Side-chain changes in a minibinder against DNA topoisomerase III from Cytophagales

Target sequence: MAVEKTEKAPAADMVLTCPRCKQGQMLKGKTAFGCSRYREGCQFLVPFTIAGKTLTDKNIAQLLQKGKTTKLKGFVSHKTGNKFEAALTINPEGKVVIQFD

Starting binder sequence: NNEIEVNDLFIEYIIEKFYEIKGKKISKEMGSKIFEKYPHIFFEYSDEEIAKKIVKLVEKDFGL

Co-folded model of the target and the binder:
């Protein structure tokens, strides 16, 4: 269903339900996507930049819709400076984790 | 241990910025409390505003 006069809004931006509380909508903030129900206690948050890597909107949409991304390159350990590859996943508690082998 | 919680990165950011601004190193436990009380900081503010806001909130609510 086309709900807007403009085709500019990606479909993923229109229907991203918060994967943690399952009642809020994901909103794009200044530095992160957050749950619209954050004032009701849902603390789900996905930063645009994780471990030095700026996530694309497609990376974030995949995480929110499928509960995981593919393995992504370009992460940098803040403590060592070493680059690493990892997937982003949402664990059973509804928390976003960087998962690496 | 093959995973890192992304919220820990927010907490480390808070600790780092408090150190840069106030010259004091706060604990991970304190950083976690700040994040839990004000997660909206990362949602509502730009990067250039976040550091000053964190310091003001910490001083106001935690007496630091």
């Amino acid at each position: 269903m086309a709900v807007e006069k403009t085709e500019k809004a990606p479909a993923a931006d229109m229907v991203l339900t918060c994967p943690r509380c399952k009642q809020g909508q994901m909103l794009k903030g200044k530095t992160a996507f957050g749950c619209s129900r954050y004032r009701e206690g849902c603390q789900f948050l996905v930063p645009f930049t994780i471990a030095g890597k700026t996530l694309t909107d497609k990376n974030i949409a995949q995480l929110l819709q499928k509960g995981k991304t593919t393995k992504l390159k370009g992460f940098v350990s803040h403590k060592t400076g070493n680059k690493f590859e990892a997937a982003l996943t949402i664990n059973p508690e509804g928390k976003v984790v960087i998962q690496f082998d | 241990n093959n995973e890192i919680e992304v919220n820990d990165l927010f907490i480390e950011y808070i600790i780092e910025k408090f150190y840069e601004i106030k010259g004091k190193k706060i604990s991970k436990e304190m950083g976690s409390k700040i994040f839990e009380k004000y997660p909206h900081i990362f949602f509502e503010y730009s990067d250039e505003e976040i550091a000053k806001k964190i310091v003001k909130l910490v001083e106001k609510d935690f007496g630091l």

All structures and binding outcomes described here were predicted by computer, and none was measured.

1. D47E was predicted to be tolerated, leaving the starting design as the current lead. Asp47, in the binder's fourth helix, only grazed target Thr31, and the longer glutamate did the same while keeping the negative charge.

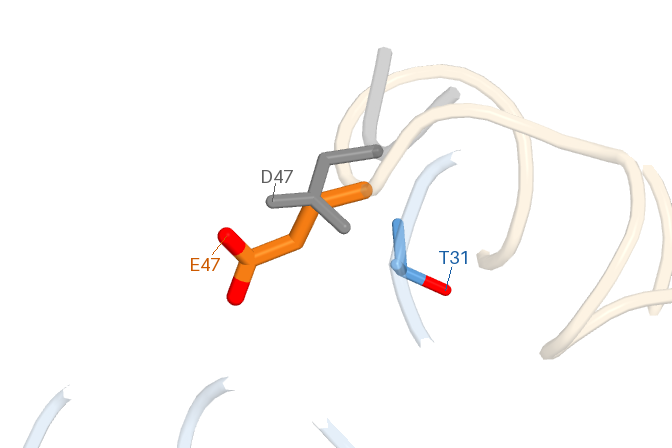
D47E beside target Thr31, with the old side chain in gray, the new one in orange and the target in blue. Each close-up shows one of several predicted models, with close polar atoms joined by dashes; the text counts only contacts that most of the models share.

2. P39I was also predicted to be neutral and was not kept. In the binder's third helix, isoleucine rested against target Gln43 and Leu45, which proline had only brushed. Binder Asn7 gained a hydrogen bond to the backbone of target Gln43, while binder Glu36 lost its backbone hydrogen bond to that residue, so gains and losses may have cancelled.

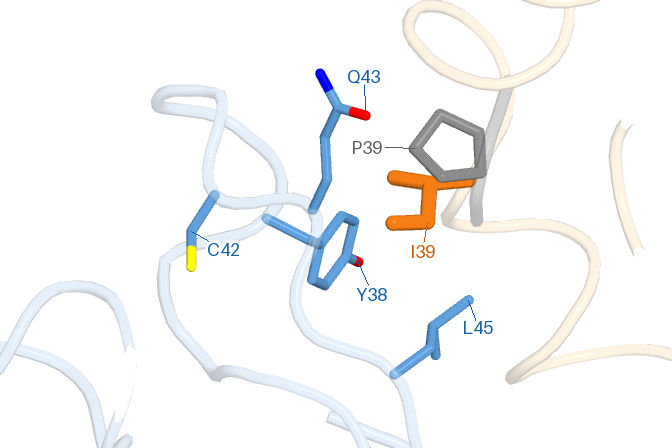
P39I with target Tyr38, Cys42, Gln43 and Leu45.

3. L9M made no appreciable difference to predicted binding, and the current lead stood. Leu9, in the binder's first helix, lay loosely near target Ile50, Ala51 and Ile98. The flexible methionine settled against target Ile50, but this closer hydrophobic contact brought no evident benefit.

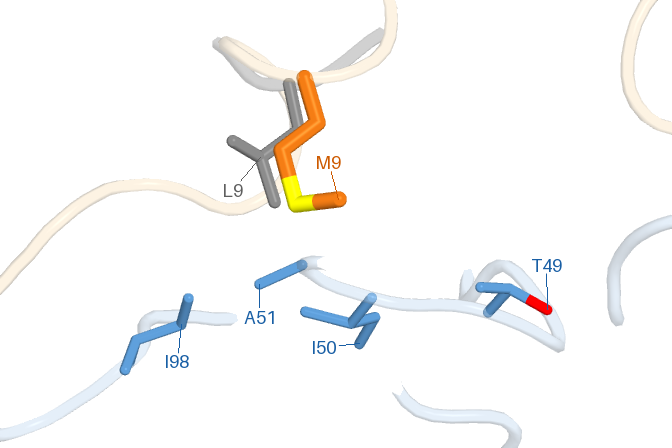
L9M with target Thr49, Ile50, Ala51 and Ile98.

4. V6T/E36R/F43E was predicted to be severely damaging and was discarded. The candidate could not be placed reliably on the target. Binder Val6 had nestled among target Pro47, Ile50, Val96 and Val97, and binder Glu36 had hydrogen-bonded through its backbone to target Gln43. Binder Phe43 had covered target Leu27, Gly29, Gly34 and Tyr38. Putting polar or charged groups into two largely nonpolar sites was plausibly costly, though no single change could be blamed.

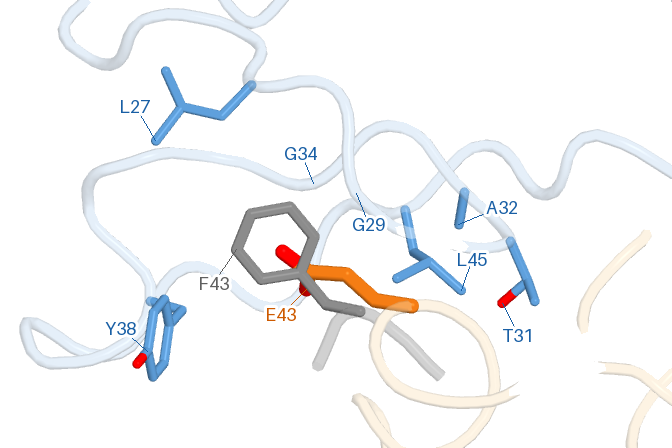
F43E with target Leu27, Gly29, Thr31, Ala32, Gly34, Tyr38 and Leu45.

5. For N2L/E3R/V6I, the prediction was plainly damaging, and the current lead was retained. Binder Asn2 and Val6 had formed backbone hydrogen bonds with target Phe100 and Val96, with binder Glu3 lying against target Val97. This segment ran along a target strand, where a bulkier residue at binder position 6 might have disturbed the fit. With three changes and no dependable binding geometry, that remained a guess.

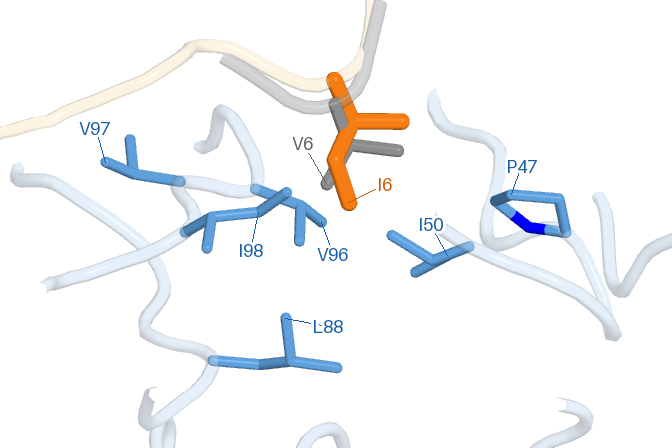
V6I with target Pro47, Ile50, Leu88, Val96, Val97 and Ile98.

6. E5R/F35Q/F43D was rejected as heavily damaging to predicted binding, and its position on the target was likewise uncertain. Binder Glu5 had touched target Val97, and Phe35, in the binder's second helix, had leaned on target Leu45. The candidate removed two aromatic rings from the interface and again put an acid at binder position 43. Lost hydrophobic contact and the cost of burying a charge were reasonable suspects.

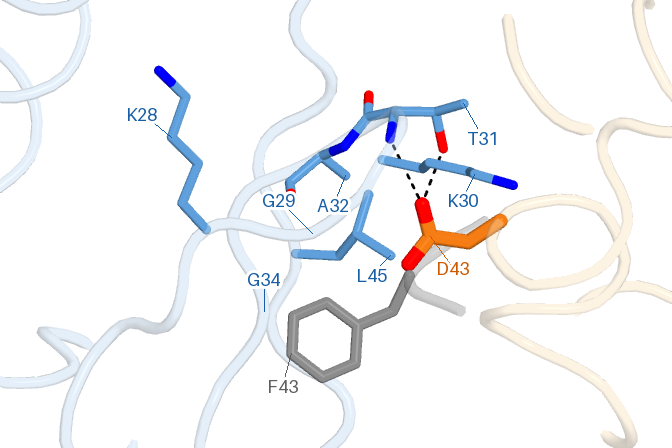
F43D with target Lys28, Gly29, Lys30, Thr31, Ala32, Gly34 and Leu45.

7. E16Q was predicted to be tolerated, without displacing the current lead. Glu16, in the binder's first helix, had a marginal contact with target His78, whereas glutamine had no consistent partner. The charge at this peripheral site appeared to matter little.

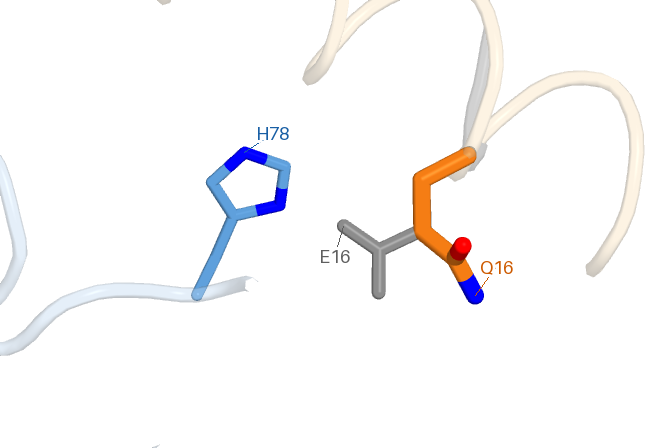
E16Q with target His78.

8. F42S/F43N/S46L came out as tolerated in the prediction, although the binder shifted on the target, and it was not adopted. Binder Phe42 had hydrogen-bonded through its backbone to target Thr31, but serine merely skimmed target Pro47. Binder Asn43 lay loosely by target Thr49 and Ile50, away from the phenylalanine's patch. Binder position 46 moved from the fringe of target Lys30 and Thr31 to contact target Gly52. This suggested an alternative fit, so it did not show that the original site accepted polar residues.

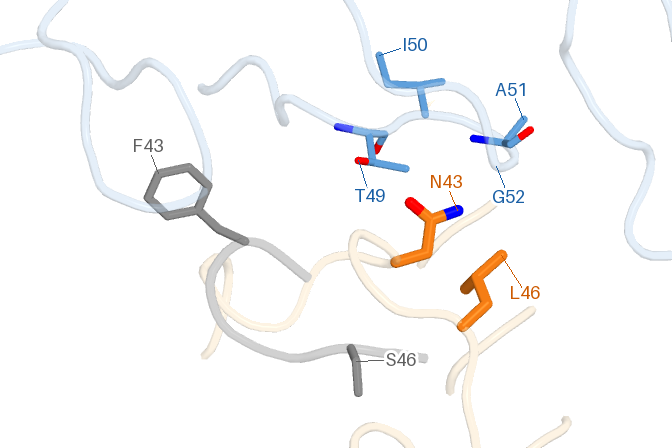
F43N and S46L with target Thr49, Ile50, Ala51 and Gly52, the old binder superimposed on the new pose.

9. E44Q left predicted binding essentially unchanged and was set aside. Binder Glu44 had made a hydrogen bond to target Tyr38 and a salt bridge to target Arg39, whereas neutral glutamine only brushed target Lys30 and Tyr38. New contacts may have compensated: binder Glu49 paired with target Lys30, and binder Phe42 met target Leu45.

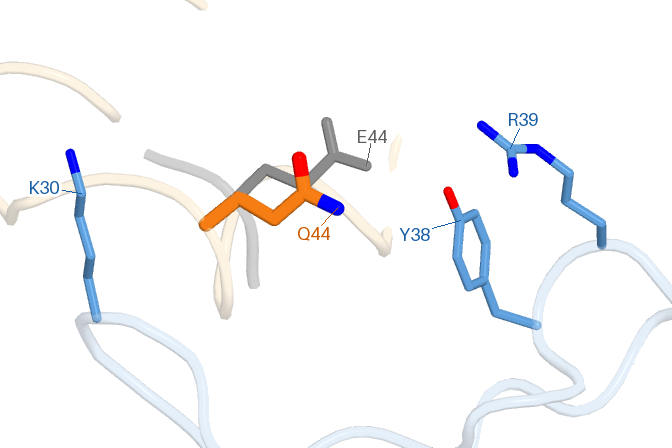
E44Q with target Lys30, Tyr38 and Arg39.

10. F43L was predicted to be advantageous and became the current lead. Like phenylalanine, binder Leu43 contacted target Gly29, Gly34 and Tyr38 and formed a backbone hydrogen bond with target Lys30. It gave up target Leu27 but reached target Ala32, Phe33 and Leu45, while binder Phe10 and Phe42 gained contact with target Ala32 and Leu45, respectively. A smaller, branched hydrophobic group probably sat better than a flat ring on this surface rich in small residues.

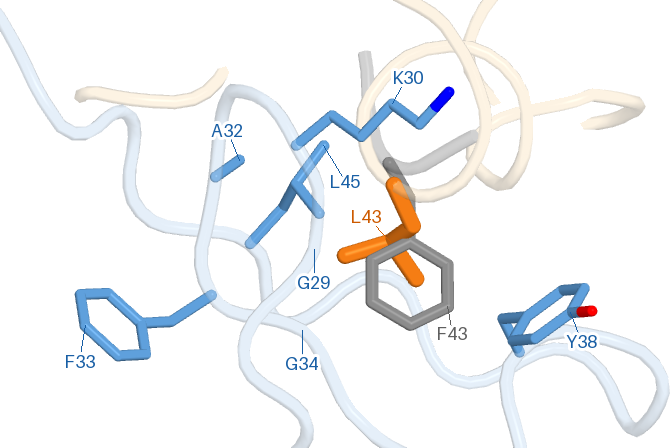
F43L with target Gly29, Lys30, Ala32, Phe33, Gly34, Tyr38 and Leu45.

11. Y19E/S46D/D47E was advantageous by prediction too, and all three changes were carried forward. Binder position 19 had no lasting target contact before or after, and binder positions 46 and 47 stayed at the edge of the target's Lys30–Thr31 loop. Binder His40 gained contact with target Arg39, while binder Leu43 lost target Gly29. Added negative charge may have suited the nearby lysine, but the contacts did not explain the gain.

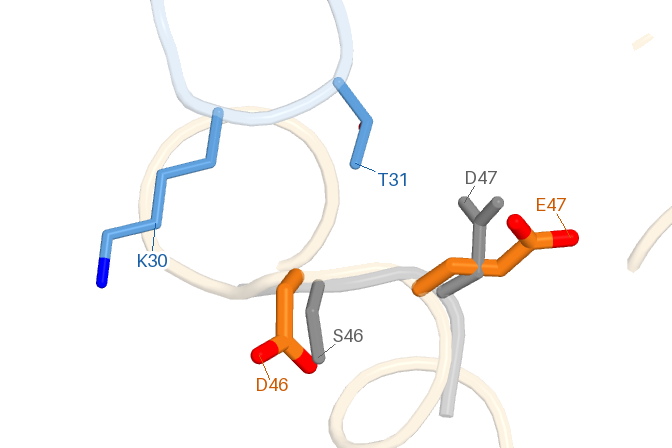
S46D and D47E with target Lys30 and Thr31.

12. P39I, tried on this new background, was again predicted to be tolerated and was not kept. Proline's faint contacts with target Tyr38 and Leu45 gave way to firmer ones with target Gln43 and Leu45, and binder Leu43 regained target Gly29. As before, extra contact here did not improve the outcome.

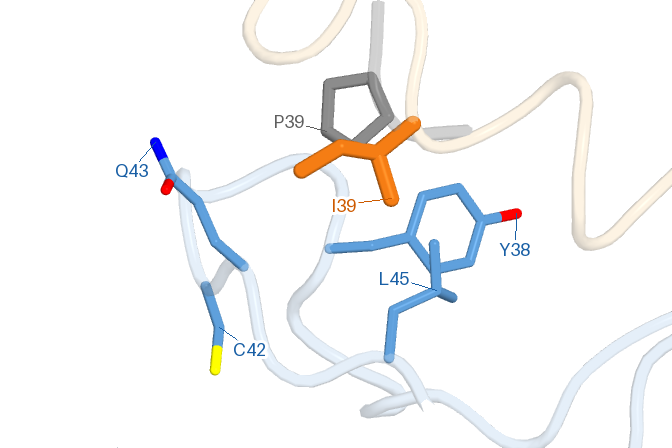
P39I with target Tyr38, Cys42, Gln43 and Leu45.

13. With F10M, predicted binding held level, and the current lead stayed. In the binder's first helix, methionine preserved the phenylalanine's contacts with target Leu45 and Pro47 but lost target Ala32. Nearby, binder Glu5 gained a salt bridge to target Lys95. An aromatic ring seemed unnecessary at binder position 10.

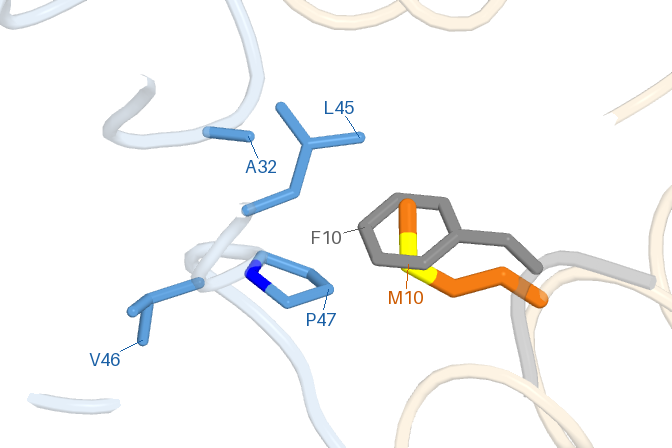
F10M with target Ala32, Leu45, Val46 and Pro47.

14. F42H was predicted to be damaging and was dropped. Binder His42 kept the backbone hydrogen bond to target Thr31, added hydrogen bonds with target Lys30 and Thr31, and lay against target Thr31, Ala32 and Leu45. However, binder Val6, Leu9 and Phe10 lost contact with target Ile98, Ile50 and Leu45, respectively. Those hydrophobic losses, perhaps with the cost of stripping water from histidine, may have outweighed the new bonds.

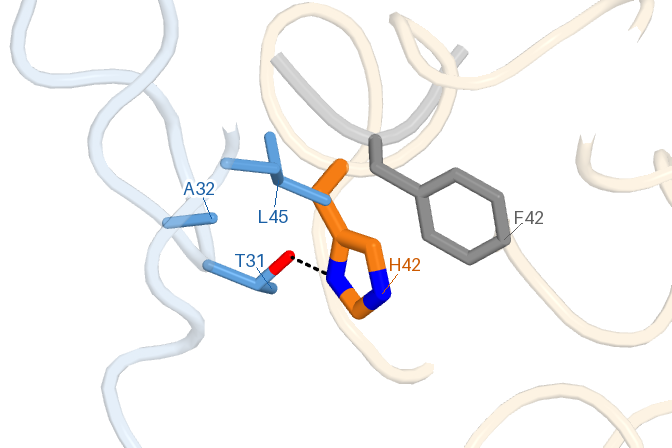
F42H with target Thr31, Ala32 and Leu45.

15. The prediction for I50L was advantageous, making it the current lead. In the binder's fourth helix, isoleucine had pressed against target Thr31, while leucine hardly reached it. Binder Phe42 gained a hydrogen bond to the backbone of target Thr31, and binder Glu36 and Pro39 engaged target Gln43. Moving the side chain's branch away from the backbone may have let the neighboring helices seat better.

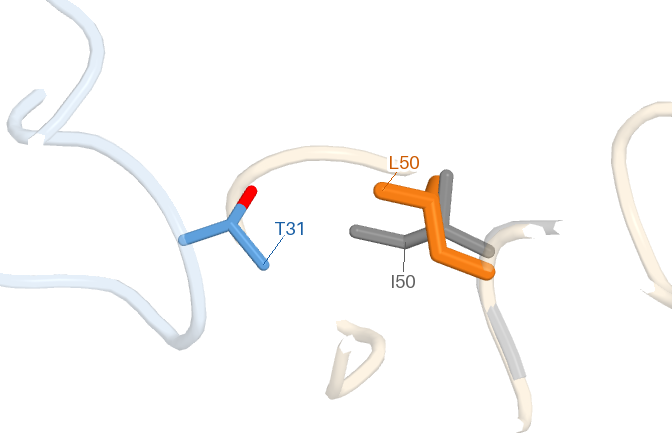
I50L with target Thr31.

16. E3L/I4L/L50I proved damaging in the prediction and was not adopted. In the binder's short strand, Leu3 contacted target Val97 and Gln99 but could not retain glutamate's hydrogen bond to target Gln99. Binder Leu4 kept the backbone bond to target Ile98 but shifted its side-chain contact from target Phe100 to Ile98. Binder Ile50 pressed on target Thr31 again, and binder Phe42 lost its bond to that residue's backbone. Undoing the previous gain probably contributed, though the strand changes could have too.

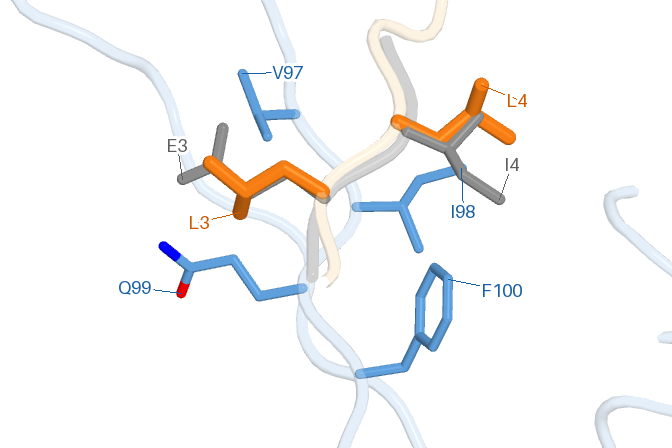
I4L and E3L with target Val97, Ile98, Gln99 and Phe100.

17. N7E/F10V/F18Y was predicted to be advantageous and became the current lead. Binder Asn7 had only skirted target Arg20 and Leu45, whereas glutamate formed a salt bridge with target Arg20. Binder Val10 retained target Leu45 but gave up the phenylalanine's contacts with target Ala32, Val46 and Pro47. Neither residue at binder position 18 engaged the target consistently. Binder Glu5 also paired with target Lys95, albeit near the like-charged target Glu93. The salt bridges offered a plausible explanation, but no change was tested alone.

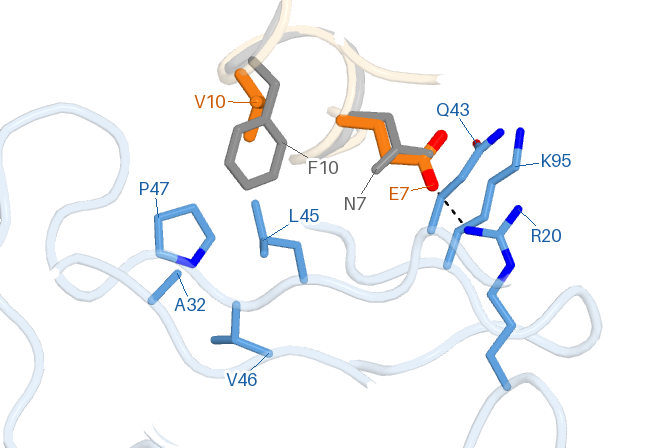
F10V and N7E with target Arg20, Ala32, Gln43, Leu45, Val46, Pro47 and Lys95.

Candidate 17 was the best overall, with a confidently modelled interface and far better predicted binding than the starting design. It carried N7E/F10V/F18Y/Y19E/F43L/S46D/D47E/I50L.

Final binder sequence: NNEIEVEDLVIEYIIEKYEEIKGKKISKEMGSKIFEKYPHIFLEYDEEELAKKIVKLVEKDFGL

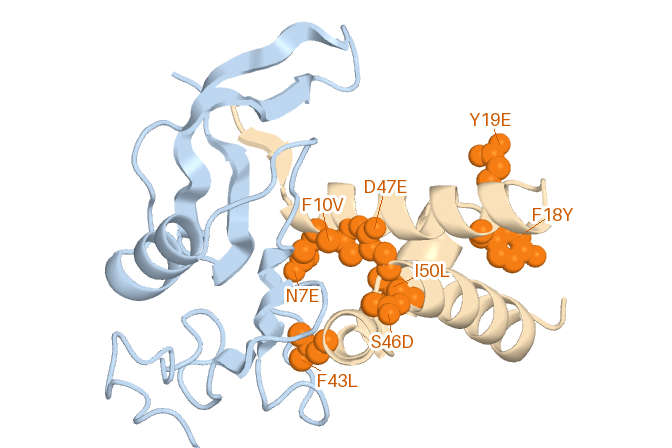
The final complex, with the target in pale blue, the binder in pale orange and side chains that differ from the start as orange spheres.

The predictions favored a binder with two anchors. In one, binder Asn2, Ile4 and Val6 paired through their backbones with target Phe100, Ile98 and Val96, and valine fitted among target Pro47, Ile50, Val96 and Val97. In the other, binder Phe42 and Leu43 hydrogen-bonded to the target's Lys30–Thr31 loop, with the compact, hydrophobic leucine covering target Gly29, Ala32, Phe33 and Gly34. Between them, nonpolar side chains at binder positions 10, 35 and 42 surrounded target Leu45, and position 10 did not need a ring. Leucine was preferred to isoleucine at binder position 50. Glutamates at binder positions 5 and 7 complemented target Lys95 and Arg20, although their individual value was not established.

The predictions argued against histidine at binder position 42. Less certainly, since these came only in combinations, they disfavored acids at binder position 43 and threonine or isoleucine at binder position 6. Extra contact at binder positions 9 and 39 brought no predicted gain, suggesting that a good fit at the anchors mattered more than touching more of the target.